The target was the transcriptional regulatory protein, C-terminal domain protein, from Bacteriovorax sp. BSW11_IV.

Target sequence: MNKINEAKARNNSTDEIYLVHEDMKLNKKLQTLAINGSDVSISQTEFKFLCYLIHHKDKLIPRDEIVTNVWGENFYITKNNFNTHVSNLRRKIVESIYTIYAIKGAGIKFSKKEI

Starting nanobody binder, numbered sequentially: QVQLQESGGGLVQAGGSLRLSCAASGSISKFHSYDWDRQAPGKQRELVATILSSGDTTYADSVKGRFTISRDNAKNTVYLQMNSLKPEDTAVYYCNAIYLRNPTEGDQYWGQGTQVTVSS

Computed backbone of the complex, before any changes:
């Protein structure tokens, strides 16, 4: 039984455990993600990152704010390492109507894809 | 180069209304989004409202039901209608816009800001 099926079996009776954002369904207890009903493999850090982005949908978020809230205070990360984390999460949510935009000199933005 | 110019700020009594304008030097339909942000003295800058190229809008909880963001493509202008103003709305209001260079990258442009002061 895969992660999403296990989550559904254990948590079908409570919607308070789920964060639903249009085509995304996140199980906050099990830290799992489904997009359009299909499971997406996601790490604990990527889950935190995505939750933060959803909470700040359409807001431009500076890199250091994301690092602090996802990795913790005083955590050092290079620009290249940060960009790799962004790229990896963007790839994992590629089937969503949402994506992550990198805004030069400013940070990132989680928004619907442009046609 | 893209330039943004805010106007419409001023002094208003609590309960009053103001309409802020943000005039763009190019077609506003080409931008991914326009935001109004505000910054009160001693506070962090905060997002107030967003309008996407799709027309979708998002508001900060503190302004929902009182503020409305809109755009007029013919005038290349984005507006913030502010109703039922409170002293805590006192801040410098900034217009900013996101232009997407490609499916994953973009640039941000800022206006100079316009002061809104709400007296009790």
């Amino acid at each position: 039984m895969n992660k999403i099926n296990e989550a559904k079996a254990r948590n079908n009776s409570t919607d308070e455990i789920y964060l639903v954002h249009e085509d995304m369904k996140l199980n906050k207890k099990l830290q799992t993600l489904a997009i359009n009903g299909s499971d997406v493999s996601i790490s604990q850090t990527e889950f935190k990152f995505l939750c933060y982005l959803i909470h700040h949908k359409d807001k431009l978020i500076p890199r250091d704010e994301i690092v602090t809230n996802v990795w913790g205070e005083n955590f050092y990360i290079t620009k290249n390492n940060f960009n790799t984390h962004v790229s990896n999460l963007r790839r994992k949510i590629v089937e969503s109507i949402y994506t992550i935009y990198a805004i030069k000199g400013a940070g990132i933005k989680f928004s619907k894809k442009e046609i | 180069q893209v330039q943004l110019q805010e106007s419409g700020g001023g002094l208003v009594q609590a309960g009053g209304s103001l309409r802020l304008s943000c005039a763009a030097s190019g077609s506003i339909s080409k931008f991914h989004s326009y935001d109004w942000d505000r910054q009160a003295p001693g506070k962090q800058r905060e997002l107030v409202a967003t309008i996407l190229s799709s027309g979708d809008t998002t508001y900060a909880d503190s302004v929902k039901g009182r503020f409305t963001i809109s755009r007029d493509n013919a005038k290349n202008t984005v507006y913030l209608q502010m109703n039922s103003l409170k002293p805590e709305d006192t801040a410098v209001y900034y217009c900013n816009a996101i232009y997407l260079r490609n499916p994953t990258e973009g640039d941000q442009y800022w206006g100079q800001g316009t002061q809104v002061t709400v007296s009790s």

All structures and binding effects here are model predictions, and experiments might show otherwise.

## L100→F and D107→N

The first variant changed the binder's CDR3 with L100→F and D107→N, and predicted affinity was lower. Leucine had packed against target Y101 and E114; phenylalanine kept Y101 but exchanged E114 for I103. Position 107 stayed peripheral. Binder P103 took over T104's backbone hydrogen bond to target A102, and T104 left target R90, suggesting that the loop had slipped.

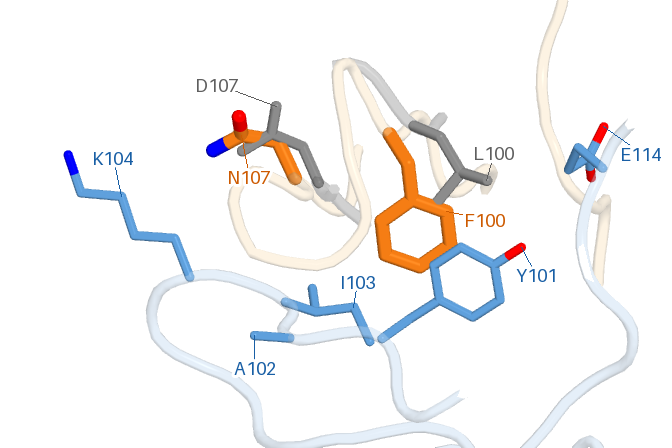
L100→F and D107→N near target Y101, I103 and E114, with old side chains gray, new ones orange and target residues blue. Here and below, any dashes link polar atoms that lie close in one sampled model; the text goes by what most predictions agree on, which may be fewer bonds.

## I98→L

With I98→L in CDR3, predicted binding was stronger. Both side chains packed against target I103, though leucine, branching farther from the backbone, may have fitted more comfortably. Binder T50 and L52 gained packing on target D58 and K112, respectively, while binder S33 lost its hydrogen bond to target K109. This became the running best.

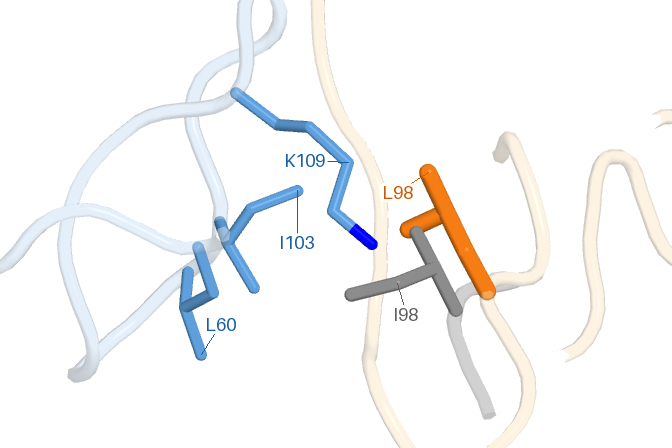
I98→L with target L60, I103 and K109.

## D56→E and Y99→K

Pairing D56→E in CDR2 with Y99→K in CDR3 gave higher predicted affinity. The longer glutamate kept the salt bridge to target K112 and added packing against it, despite approaching the like-charged target E22. Neither residue at binder position 99 made steady contact. Binder H32 traded hydrogen bonds to target S111 and E114 for one to the K112 backbone. A closer fit around K112 may have helped, but the changes were not tested separately. Both were carried forward.

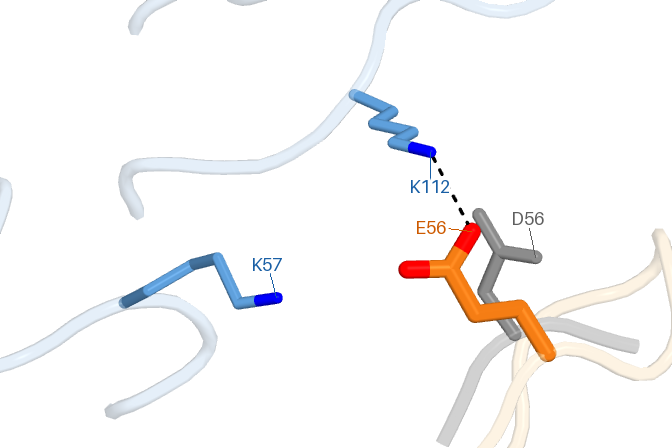
D56→E with target K57 and K112.

## S33→Y, T104→L and D107→M

Next came S33→Y in CDR1 with T104→L and D107→M in CDR3. Predicted binding was far weaker, and the model could not place the binder reliably. Binder S33 and D107 had only grazed the target, whereas T104 had packed on target R90 and formed a backbone hydrogen bond with A102. Disturbing that anchor was one possible cause; crowding by the tyrosine was another.

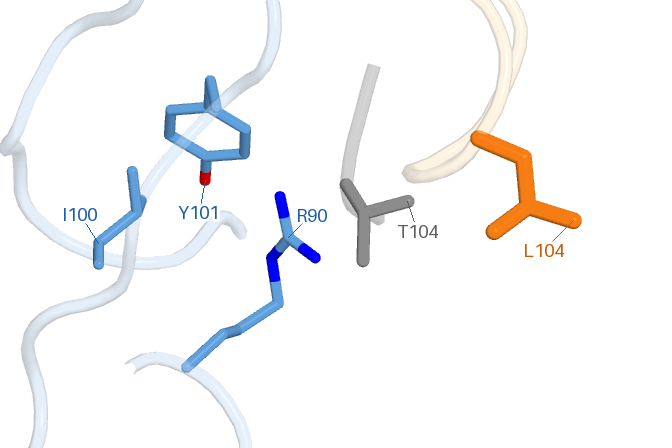
T104→L, laid onto the earlier design's pose, with target R90, I100 and Y101.

## L100→W and P103→L

Two CDR3 changes, L100→W and P103→L, left predicted affinity much lower, with no dependable binding arrangement. Tryptophan may have been too bulky for leucine's place against target Y101 and E114. The proline had made little contact, but its rigid ring may have shaped the loop.

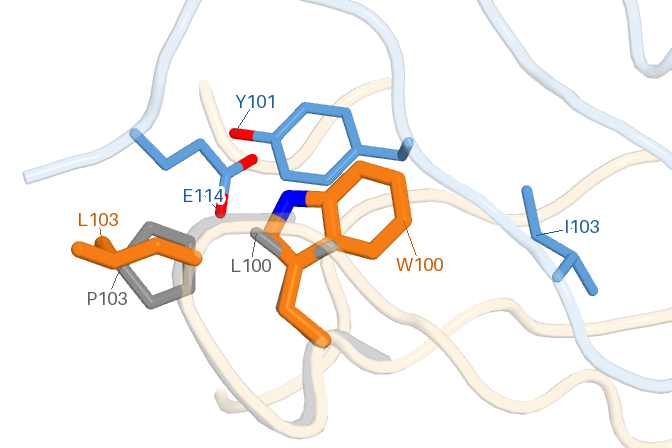
L100→W and P103→L with target Y101, I103 and E114.

## T58→N

T58→N in CDR2 left predicted binding essentially unchanged. Asparagine preserved threonine's hydrogen bond to target D58, packed on target K57 and hydrogen-bonded to its backbone. The extra contacts brought no clear benefit, and the running best kept threonine.

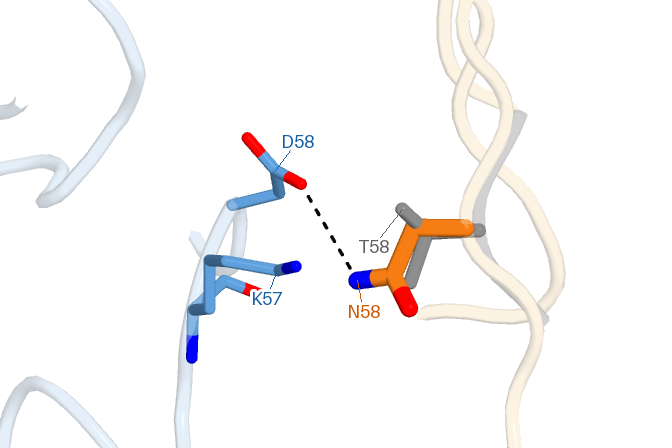
T58→N with target K57 and D58.

## L52→V

Predicted affinity was far lower after L52→V in CDR2. Leucine had packed on target K112, while the shorter valine rested on target D58 instead. Binder H32 and E56 also lost their backbone hydrogen bond and packing, respectively, at K112. Position 52 apparently needed enough reach to support this cluster.

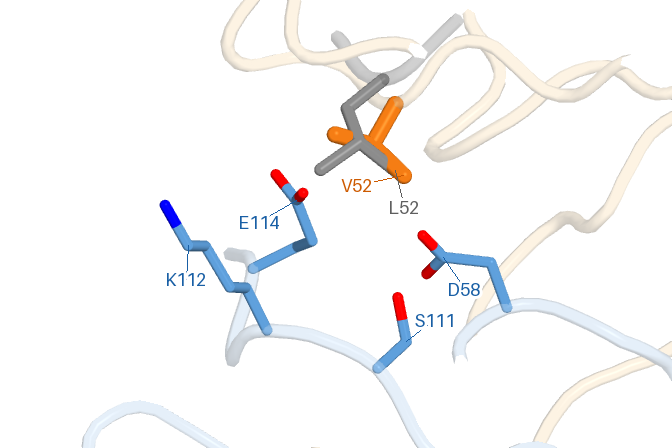
L52→V with target D58, S111, K112 and E114.

## L98→A

The CDR3 change L98→A made predicted binding much weaker. Leucine had lain against target I103; with alanine, the model found no convincing complex. A lone methyl group probably left too much of that hydrophobic space empty.

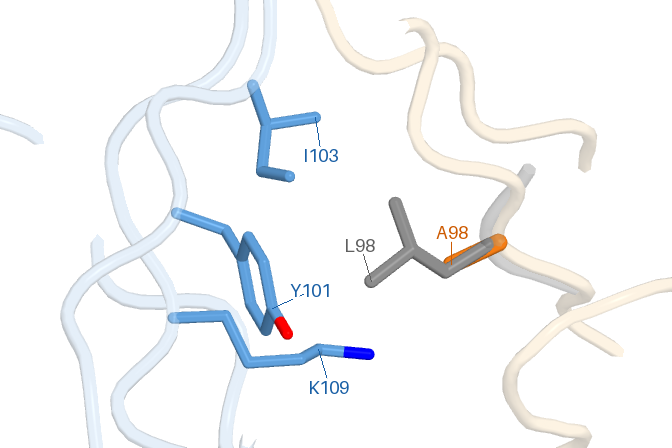
L98→A, laid onto the earlier design's pose, with target Y101, I103 and K109.

## P103→L and G106→V

Combining P103→L and G106→V in CDR3 gave far lower predicted affinity. The binder's placement became uncertain. Its glycine had made backbone hydrogen bonds with target A102 and K104, and a branched valine could have obstructed so close an approach. Losing the proline, as in the variant with W100, might also have been responsible.

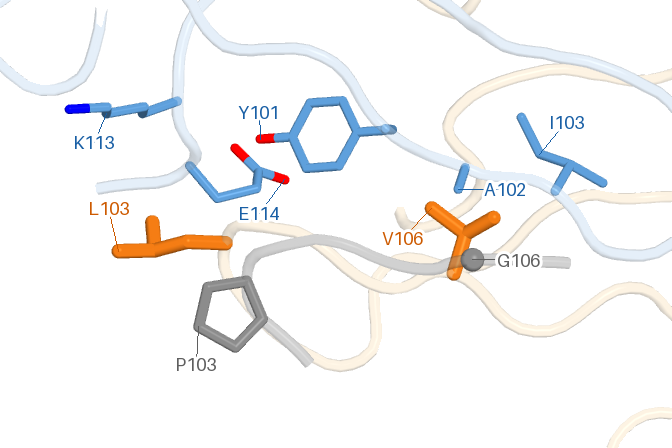
G106→V and P103→L with target Y101, A102, I103, K113 and E114.

## D107→F

For D107→F in CDR3, predicted affinity stayed about level. Aspartate had only brushed target I103 and K104, while phenylalanine packed on K104. This position seemed able to accept a ring without profiting from it, and the change was not kept.

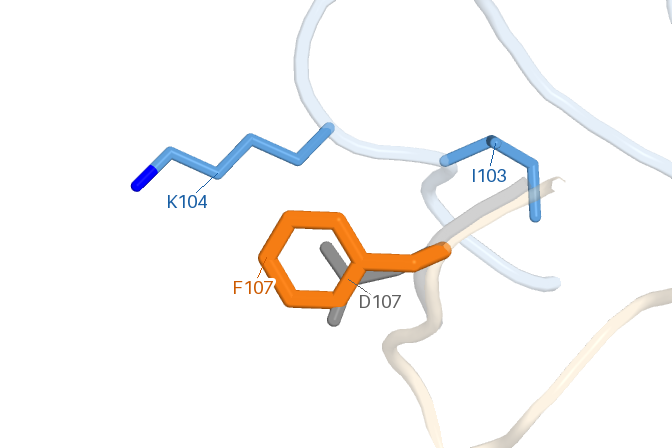
D107→F with target I103 and K104.

## L98→K

When CDR3 received L98→K, predicted binding was far weaker, and no trustworthy docking emerged. Lysine would have put a positive charge where leucine met the hydrophobic target I103, near the positive target K109. Together with the alanine result, this suggested that the position needed both bulk and nonpolar character.

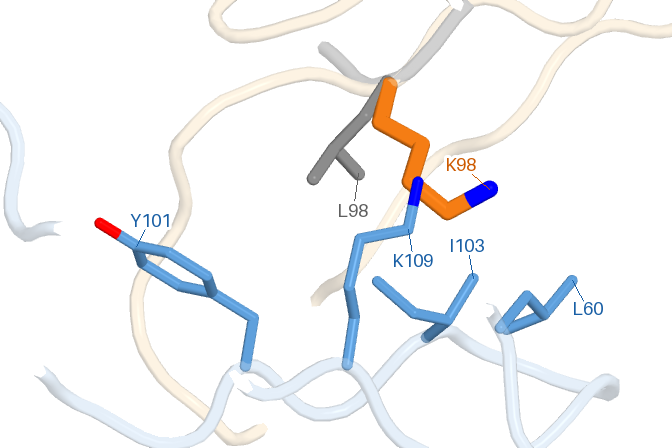
L98→K, laid onto the earlier design's pose, with target L60, Y101, I103 and K109.

## R101→K

R101→K in CDR3 made no appreciable difference to predicted affinity. Arginine had glanced off target K104, and lysine had no lasting contact. Binder G106 lost its backbone hydrogen bond to K104, which therefore looked dispensable. The running best retained arginine.

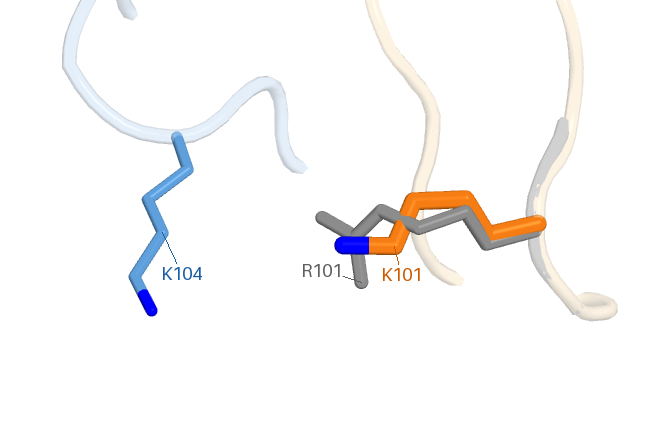
R101→K with target K104.

## E105→W

Much weaker predicted binding followed E105→W in CDR3. Glutamate had scarcely met target Y101 and A102. Tryptophan packed on A102, but binder Q108 lost its hydrogen bond to target K109. These small differences did not explain so large an effect, though a bulky ring between binder T104 and G106 might have strained the loop.

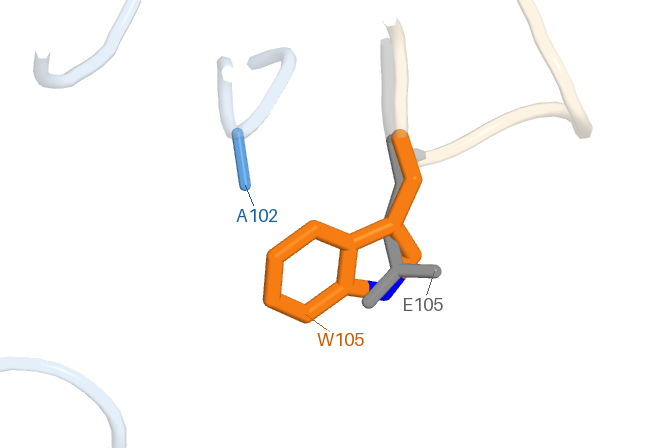
E105→W with target A102.

## D35→E, T58→V and L100→I

This variant combined D35→E in CDR1, T58→V in CDR2 and L100→I in CDR3, and its predicted affinity was much lower. Glutamate preserved the salt bridge to target K109. Valine, lacking a hydroxyl, gave up the hydrogen bond to target D58 and packed on K59. Isoleucine held target Y101 but lost E114. Binder H32 also let go of target Y101 and the K112 backbone, and new contacts elsewhere apparently did not compensate. No single change could be blamed.

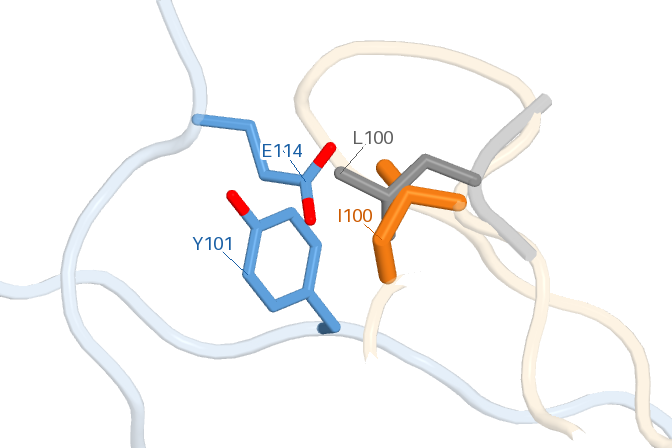
L100→I with target Y101 and E114.

## L52→Y, T58→N and Q108→M

With L52→Y and T58→N in CDR2 and Q108→M in CDR3, predicted binding was stronger. Tyrosine kept leucine's packing on target K112, added packing on D58, and hydrogen-bonded to both D58 and the K112 backbone. Asparagine retained the bond to target D58 and packed on K57. Methionine gave up glutamine's hydrogen bond to target K109, stayed against L60 and reached I103, which binder L98 no longer packed against.

Because T58→N alone had been neutral, the gain probably involved tyrosine's bridging, methionine's nonpolar packing, or both. All three changes entered the running best.

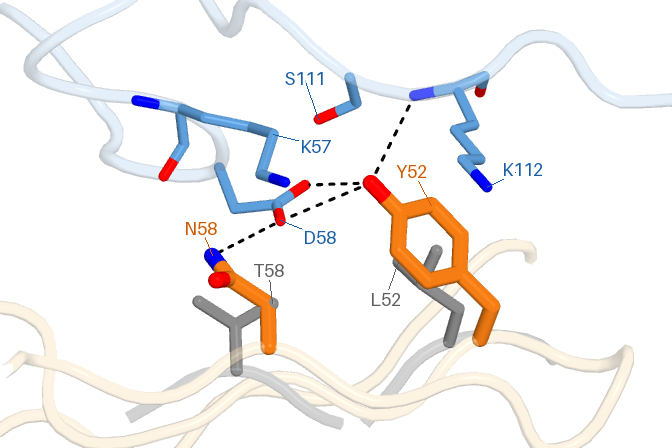
L52→Y and T58→N with target K57, D58, S111 and K112.

## H32→L, T50→P and L100→E

H32→L in CDR1, T50→P in CDR2 and L100→E in CDR3 together gave lower predicted affinity. Leucine kept histidine's packing on target Y101 and E114 but could not replace its hydrogen bond to the K112 backbone. Proline packed on target D58 as threonine had, while binder N58 lost its bond there. Glutamate kept position 100's packing and hydrogen-bonded to target Y101, but brought negative charge near target E114. Repulsion and lost hydrogen bonds may both have contributed.

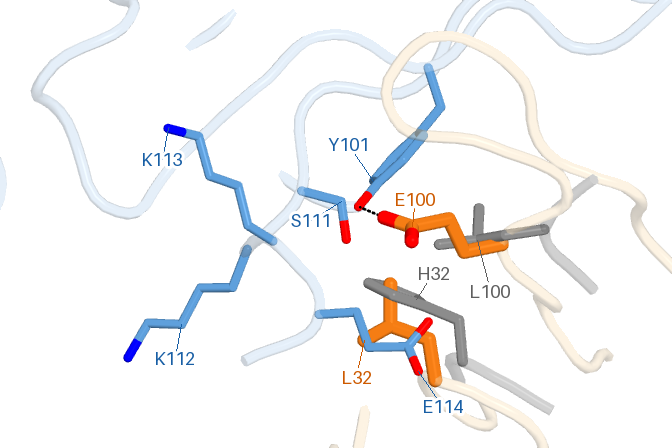
H32→L and L100→E with target Y101, S111, K112, K113 and E114.

## What the predictions favored

The best design carried I98→L, D56→E, Y99→K, L52→Y, T58→N and Q108→M. Its modelled interface was confident, and its predicted affinity was far higher than at the start.

Final sequence: QVQLQESGGGLVQAGGSLRLSCAASGSISKFHSYDWDRQAPGKQRELVATIYSSGETNYADSVKGRFTISRDNAKNTVYLQMNSLKPEDTAVYYCNALKLRNPTEGDMYWGQGTQVTVSS

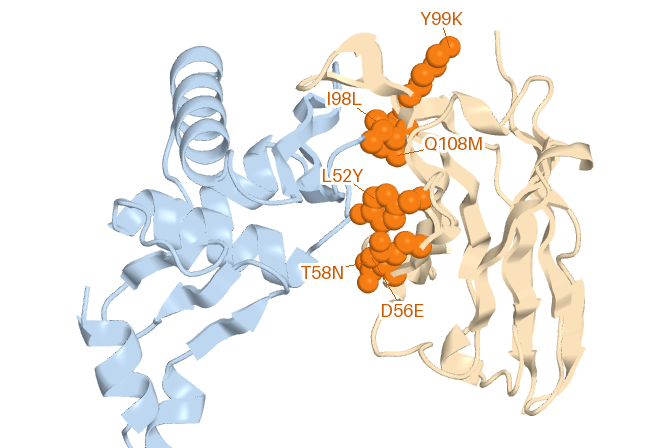
The whole final complex, with the target pale blue, the binder pale orange and side chains that differ from the start as orange spheres.

Around target K112 and D58, the predictions favored a long side chain at binder position 52, with tyrosine in the best design, an acid at 56 and a hydrogen-bonding threonine or asparagine at 58. Binder H32 supplied both packing and a bond to the target backbone, while binder D35 paired with target K109.

Near target L60, Y101 and I103, they favored medium-sized nonpolar side chains: binder L98, L100 and M108, with framework W110 also against L60. They favored preserving the binder's P103 to G106 stretch, where T104 and G106 bonded to the backbone of target A102. Binder positions 101 and 107 tolerated the single changes tried.

The predictions argued against shortening binder position 52, shrinking or charging 98, and putting tryptophan at 105. Replacing binder H32, L100, P103, T104 or G106 also looked unfavorable, although that evidence came only from combined changes.